# Side-chain replacements in a minibinder against a Sel1 repeat protein

The target was a Sel1 repeat family protein from Micromonosporaceae.

Target sequence: MPSMRDQPTAQQLLTLARAGDLEPILHLCDLDGHGDLLAYKWLTVAADFGHDDADDLIDDVLQVTSLRYDDDSSLTGEVHFELGVAYLTGGDGLPVDPELARRHLTAAADARYPAGIQGGDELVEAARAALTGGDRPLFDAIYPPAT

Starting binder sequence: NKIKEKLEELKETLVESYEKIVDFVYENKSIIFKMRNSDDEEIKEVTKDFIKILKAIADYFFKSRDFLEYLIENV

A model of the two together, with the target as the first chain:
Amino acid sequence: MPSMRDQPTAQQLLTLARAGDLEPILHLCDLDGHGDLLAYKWLTVAADFGHDDADDLIDDVLQVTSLRYDDDSSLTGEVHFELGVAYLTGGDGLPVDPELARRHLTAAADARYPAGIQGGDELVEAARAALTGGDRPLFDAIYPPAT
Amino acid sequence: NKIKEKLEELKETLVESYEKIVDFVYENKSIIFKMRNSDDEEIKEVTKDFIKILKAIADYFFKSRDFLEYLIENV
């Protein structure tokens, strides 16, 4: 097991999420800074892989994380945007899955991420530029190109 | 304005008290989540209820803070 001081790699976290080994993922919350969001992200991936026991943990992680925020939607919106792009491209070693990508990109757009933040148009265009061909129509349906 | 000053004091007390609750939770996140994922079903359920209570406290804090800010701005 990698040291928690050396933050696990995406490949290590994917292995845990795929196996449904949720306790190490939950304890990412012990990391200072953004460990809560990392836990949220990889518990969400575990739920996407069918580990339904992750759903209640996701809710509890958000409830604790939101103690310091009046509105946590832009924080979770970032995670969903990242996952949405990753499910389109196979990023972080995730399987290419357009239906999961659609769900996450829709969740991000509903949270007004990145469009609702400073510099958000540039983040959208960077993600669009990273897509190669067939993934573009799904992305454009949710994040229409500027006219 | 004596009313405005008292409202500011109440807001400061509310914020300070809430920050202590948040600090306690964050200092103990590891044990809270260990209990949340406990094999003991009673411990797990009590911990889930505790987290729901924390969320309710947070919601009331933010609403109360916003209300006091509104009052302070409009006295």

All structures and binding effects described here are model predictions, not experimental findings.

## Around target residues L67 to D70 and H27

Trial 1 introduced F62W, which was predicted to impair binding. In the binder's second helix, F62 had packed against target L67, Y69 and D70. With tryptophan, the model found no reliable placement for the binder, so the larger ring may have been hard to accommodate. The starting design remained the parent sequence.

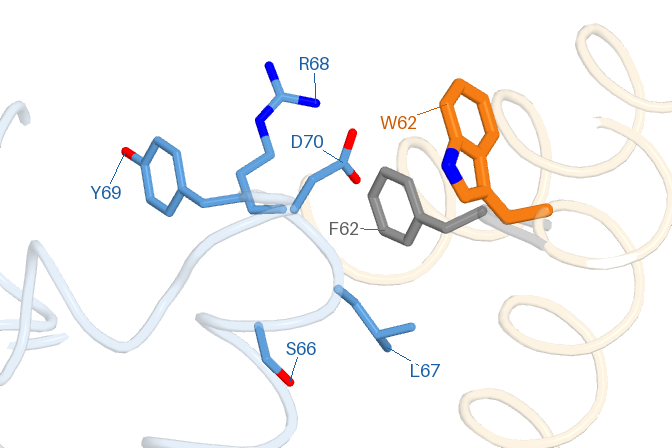
F62W beside target residues S66 to D70, with the old side chain in gray, the new one in orange and the target's residues in blue. Dashes in these pictures mark polar contacts in a single prediction; the text goes by what most predictions agree on, which may be fewer bonds.

With K34Q in trial 2, the modelled complex seemed about as tightly bound as before. K34, in the binder's first helix, only grazed target H27, and glutamine made no lasting contact. The lysine apparently contributed little, and the replacement was not kept.

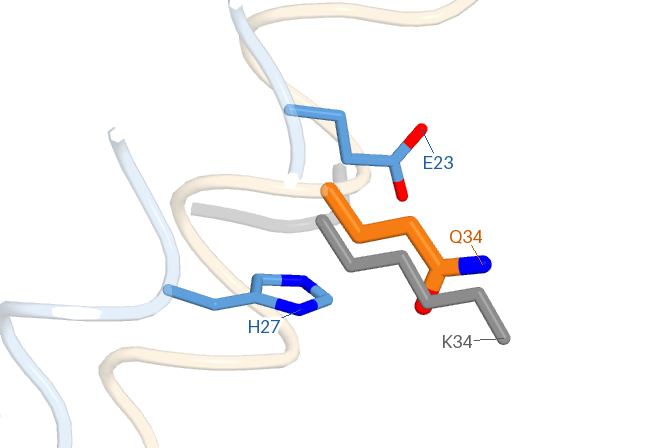
K34Q with target E23 and H27.

Trial 3, V22E, was predicted to give a poorer binder than the parent sequence. V22 in the first helix had rested against target L67 and R68, while the glutamate variant could not be placed with confidence. A negative charge might suit the arginine, but putting one against the leucine probably cost more than it offered.

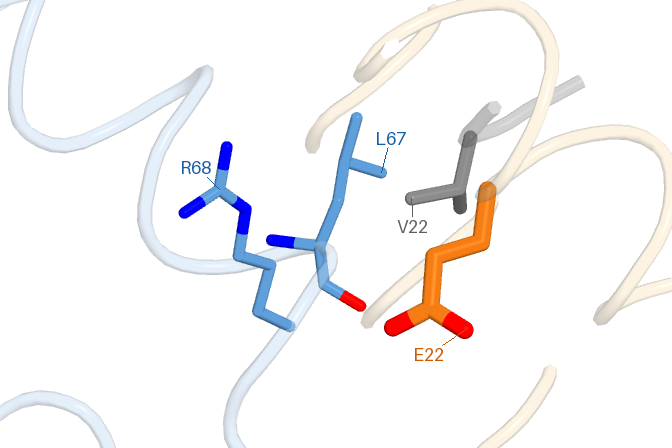
V22E with target L67 and R68.

## The middle of the first helix and binder position 49

In trial 4, Y26F+F33L weakened predicted binding. Binder Y26 had hydrogen-bonded to the backbone of target V64 and T65 and packed against L67 and R68. Binder F33 had covered target L26, C29, D60, V61 and V64. Phenylalanine lacks tyrosine's hydroxyl, and leucine offers less surface than phenylalanine, so either replacement could have been responsible. No dependable pose emerged, and neither was tested alone.

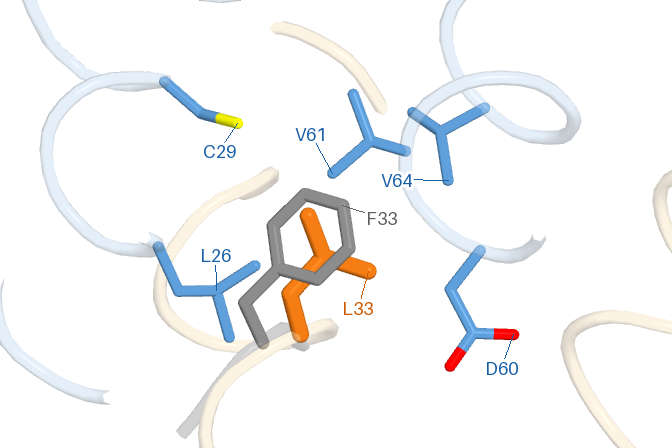
F33L with target L26, C29, D60, V61 and V64.

With K29L+Y70F in trial 5, the complex was predicted to be more tightly bound. Binder K29 had formed a salt bridge with target D36, hydrogen-bonded to the C29 backbone and packed on V64. The leucine simply packed against C29. Binder position 70 had no steady target contact with either ring.

Nearby, binder Y26 gained a hydrogen bond to target D36 and packing on V64, while losing its bond to the T65 backbone. Binder K55 gained packing on target S66, whereas V22 lost target R68 and F33 lost target V61. Removing the lysine may have freed D36 for the tyrosine, but the two replacements were never separated, so neither can take the credit. Both entered the parent sequence.

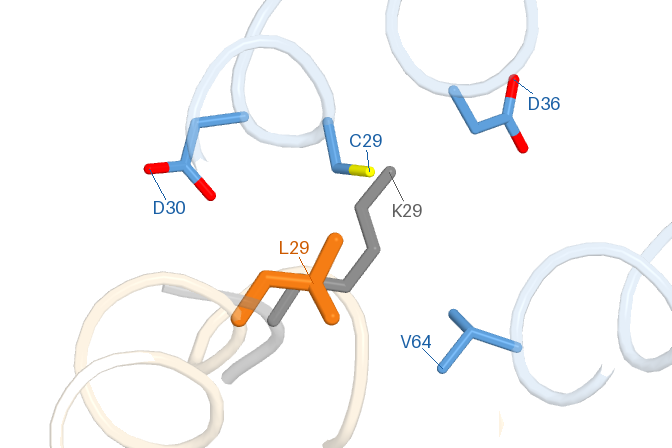
K29L with target C29, D30, D36 and V64.

Trial 6, D49A, was predicted to make a better binder. Neither side chain at this second-helix position touched the target steadily, and the only contact change was that binder F62 stopped packing on target L67. The contacts therefore did not explain the gain. Alanine may have helped by favoring the helix or by removing a negative charge near an acidic target. D49A was carried forward.

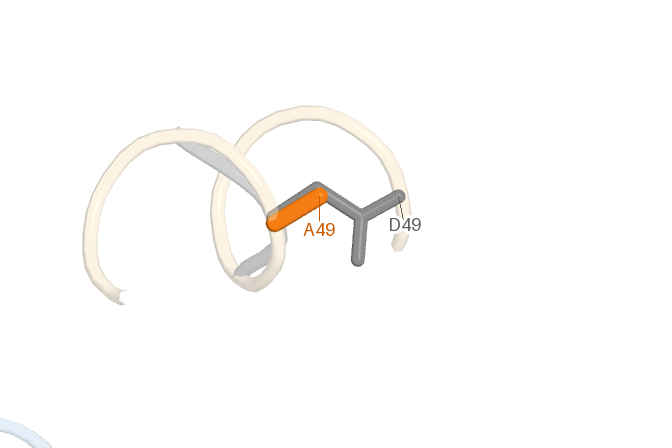
D49A, with no target residue near enough to draw.

## The target's L26–L57 patch and Y69–D70 loop

Introducing N37L in trial 7 greatly improved predicted binding. Toward the end of the binder's first helix, N37 had only brushed target E23, L26 and L57. Leucine packed against all three, and binder K48 also gained a salt bridge to target D56. A nonpolar side chain presumably suited the two target leucines better than an amide, which is costly to bury without hydrogen-bond partners. N37L joined the parent sequence.

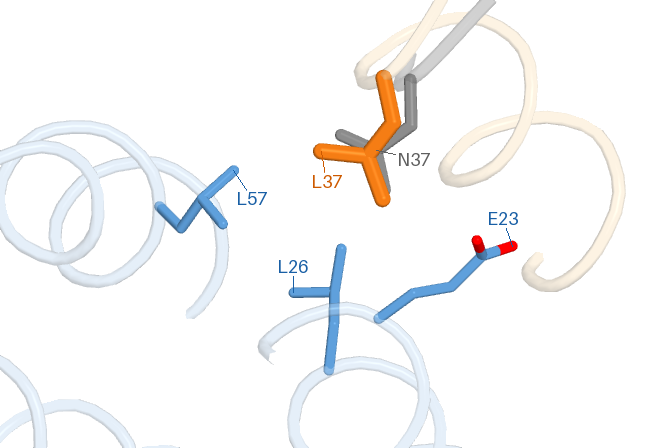
N37L with target E23, L26 and L57.

Trial 8 applied F62W to this updated parent, and the modelled complex seemed much more loosely bound. Binder F62 had packed on target Y69 and D70, but tryptophan only skimmed D70. Binder Y18 and L54 both lost their packing on target L67, and K55 moved from target Q63 to L67, while V25 picked up target V64. The bulkier ring appeared to disturb the fit well beyond its own position.

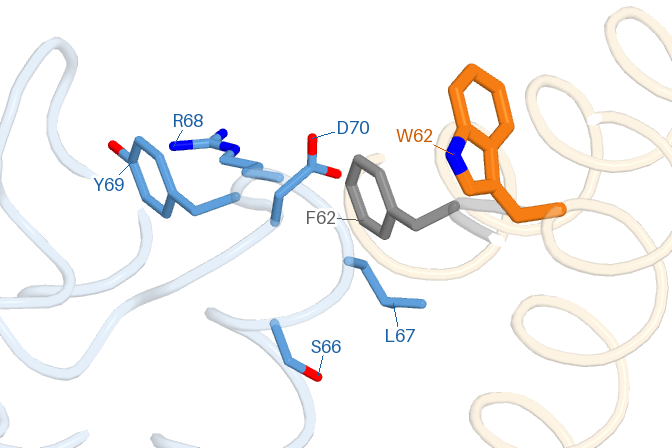
F62W with target S66, L67, R68, Y69 and D70.

## Binder positions away from the contact face

Trial 9, T13E, was predicted to leave the binder essentially unchanged. Neither threonine nor glutamate at this first-helix position made steady contact with the target, so the added charge had no evident partner. It was not adopted.

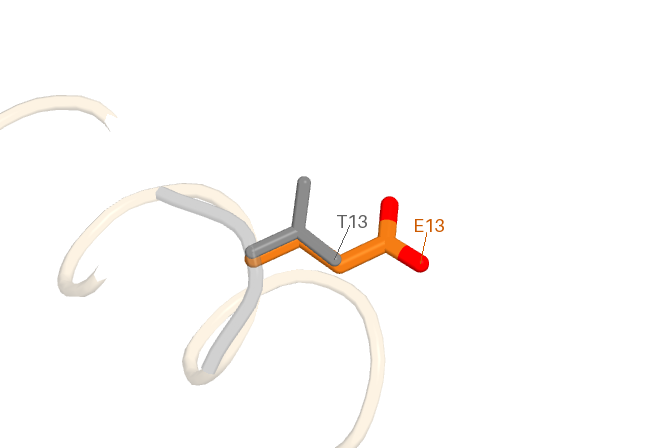
T13E, with no target residue within drawing range.

S64M, in trial 10, had no clear effect on predicted binding. Binder position 64 lay between F62 and R65 in sequence, yet neither serine nor methionine engaged the target. Helices turn about 100 degrees per residue, so close neighbors can face quite different ways. The parent kept its serine.

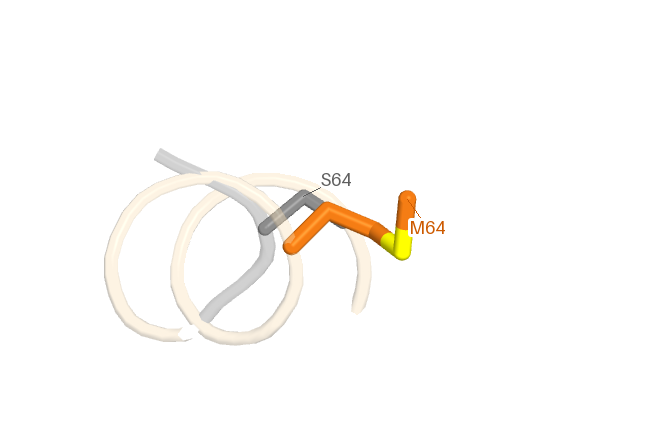
S64M, with no target residue close enough to show.

With E42K+L71A in trial 11, the modelled complex seemed about as tightly bound as the parent's. Both positions were in the binder's second helix and lacked steady target contacts before and after. The charge reversal and the shortened side chain were tolerated together, but were not retained.

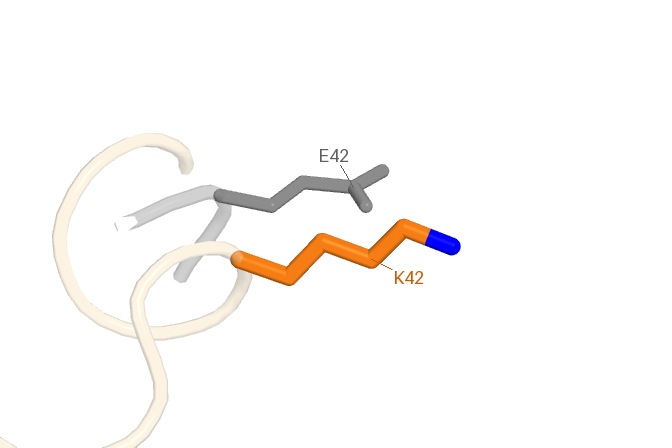
E42K, with no target residue near enough to appear.

Trial 12, E8K, was predicted to give a binder much like the parent sequence. This early position in the first helix made no lasting target contact with either charge. Simply making the binder more positive seemed to bring no benefit against this acidic target, and E8 stayed.

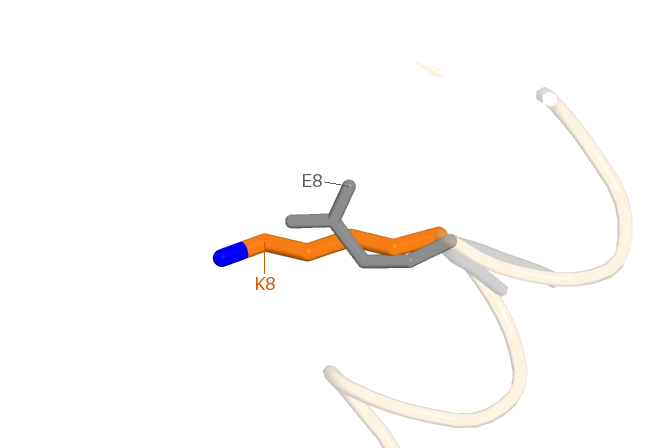
E8K, with no target residue close enough to draw.

## Target L67 and the adjoining loop

In trial 13, Y18I severely impaired predicted binding. Binder Y18 had both packed against target L67 and hydrogen-bonded to its backbone, whereas isoleucine made no steady contact. Binder L54 and A58 also lost their packing on L67, and K55 lost its packing on target S66. Hydrophobicity alone was apparently insufficient: the tyrosine's reach and hydroxyl probably helped hold this segment against both binder helices.

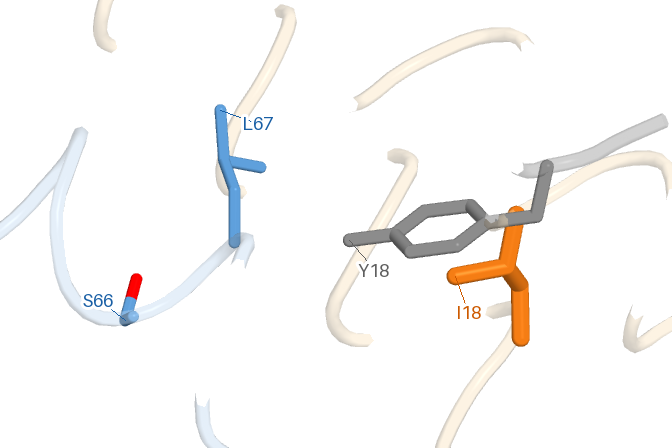
Y18I with target S66 and L67.

With E42K+F62W in trial 14, the complex was predicted to be far more loosely bound. Binder position 42 remained out of contact, and W62 kept none of the phenylalanine's packing on target Y69 and D70. Binder Y18 and L54 lost packing on target L67, and binder L37 lost target L57. New contacts from binder V25 to target V64, and from R36 and K48 to target D56, did not compensate. F62W was the likely cause, having done similar damage alone.

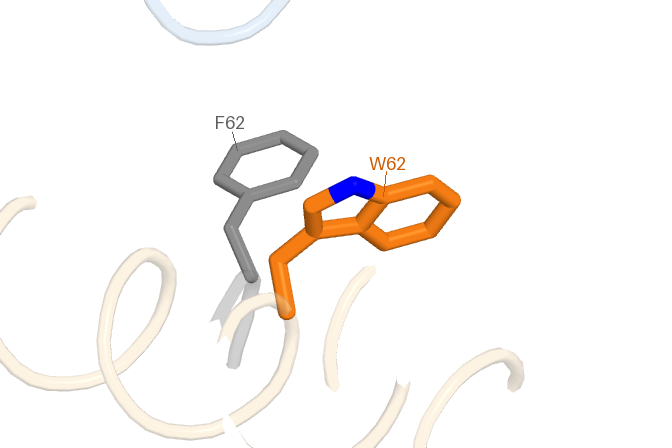
F62W, with the old binder laid onto the new pose and no target residue near enough to draw.

Trial 15, V25R, was predicted to leave a much poorer binder. V25 in the first helix had packed against target L67, and the arginine variant yielded no trustworthy pose. A long, charged side chain probably fitted badly among the nonpolar groups gathered around that leucine.

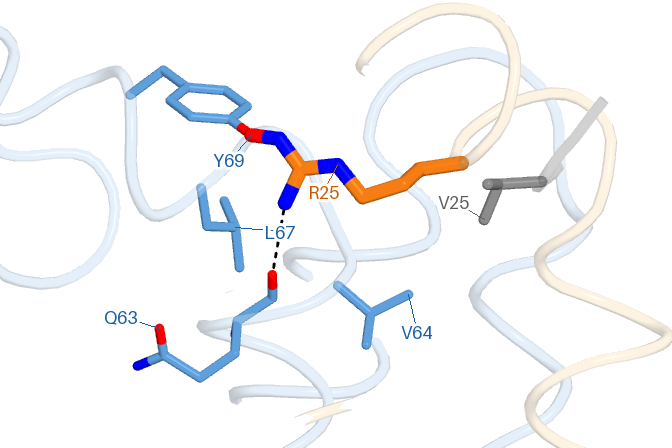
V25R with target Q63, V64, L67 and Y69.

Introducing F62L in trial 16 sharply weakened predicted binding. Leucine lost the packing that binder F62 had made on target Y69 and D70. The salt bridge from binder R65 to D70 disappeared too, as did the presumably unfavorable approach of binder D66 to the same aspartate. Since both a smaller and a larger side chain fared badly, this spot seemed to need phenylalanine's particular size and flat shape.

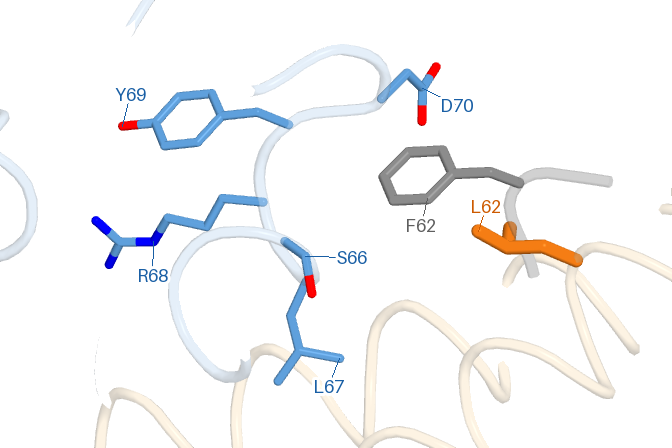
F62L with target S66, L67, R68, Y69 and D70.

## Along the target from D56 to D70

With K48T in trial 17, the modelled complex seemed about as tightly bound as before. Binder K48 had formed a salt bridge with target D56, while threonine only grazed target D60. The bridge was apparently dispensable, as ion pairs exposed to water often are. The parent sequence kept K48.

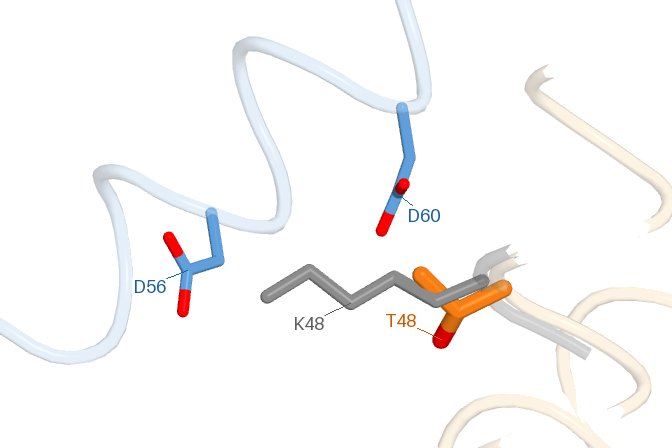
K48T with target D56 and D60.

Trial 18, I3L+F62W, was predicted to give a far poorer binder. Binder position 3 had no steady target contact in either form, and W62 again failed to reproduce the packing on target Y69 and D70. Binder Y18, L54 and A58 all lost packing on target L67, although V25 gained target V64. I3L was not tested alone, but the pattern resembled that of F62W by itself.

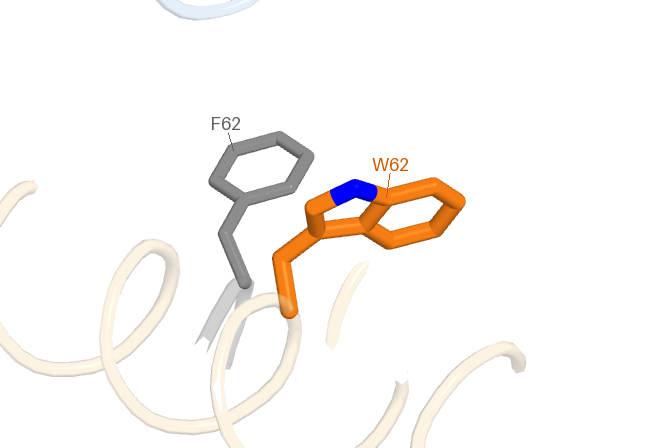
F62W, with the old binder overlaid on the new pose and no target residue within drawing range.

In trial 19, L37K impaired predicted binding. Binder L37 had packed on target E23, L26 and L57, but lysine retained only L57 and formed no salt bridge with E23. Binder R36 gained a salt bridge to target D56, and K52 a backbone hydrogen bond with target Q63, without making up the difference. As with asparagine, a polar end group seemed a poorer match for this patch, so leucine stayed.

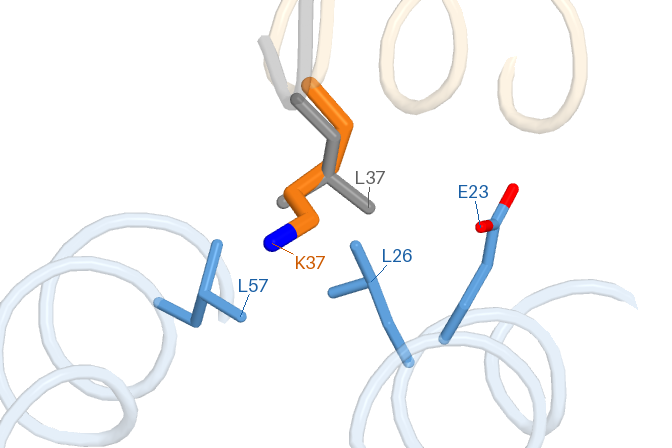
L37K with target E23, L26 and L57.

## What this target wants from a binder

The best design carried K29L+N37L+D49A+Y70F. It had a confidently modelled interface and was predicted to bind far better than the starting design.

Final binder sequence: NKIKEKLEELKETLVESYEKIVDFVYENLSIIFKMRLSDDEEIKEVTKAFIKILKAIADYFFKSRDFLEFLIENV

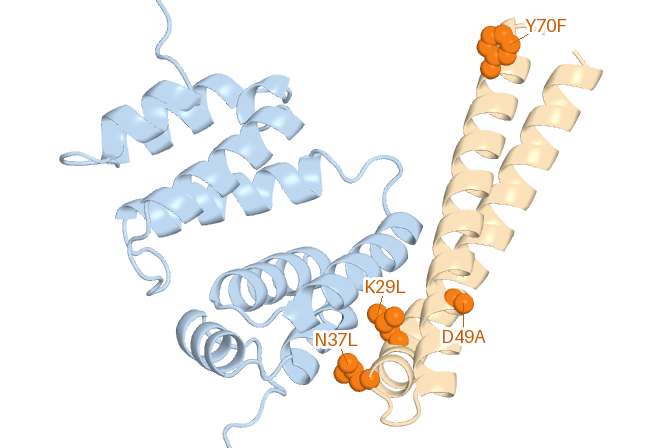
The whole final complex, with the target in pale blue, the binder in pale orange and the side chains that differ from the start as orange spheres.

The predictions favored a close, mostly nonpolar fit around target L67, supplied by binder Y18, V22, V25, Y26, L54 and A58. Tyrosine suited position 18, where it combined packing with a backbone hydrogen bond, and valine did better than the charged residues tried at 22 and 25. At the adjoining target Y69 and D70, binder position 62 favored phenylalanine over both tryptophan and leucine.

On the target's L26–L57 patch, the models favored leucine at binder position 37, the largest single gain. Binder L29 and F33 covered target C29 and V64, while binder Y26 hydrogen-bonded to target D36 and the V64 backbone. The evidence for these three positions came only from paired replacements. Alanine was also favored at binder position 49, for reasons the contacts did not reveal.

Binder R36, K48 and R65 paired with target D60, D56 and D70, respectively, but the K48 bridge could be lost with little predicted effect, and added positive charge away from the interface brought no clear gain. The predictions argued mainly against putting charges into the nonpolar patches, or shrinking or enlarging the aromatic side chains that already fitted the target.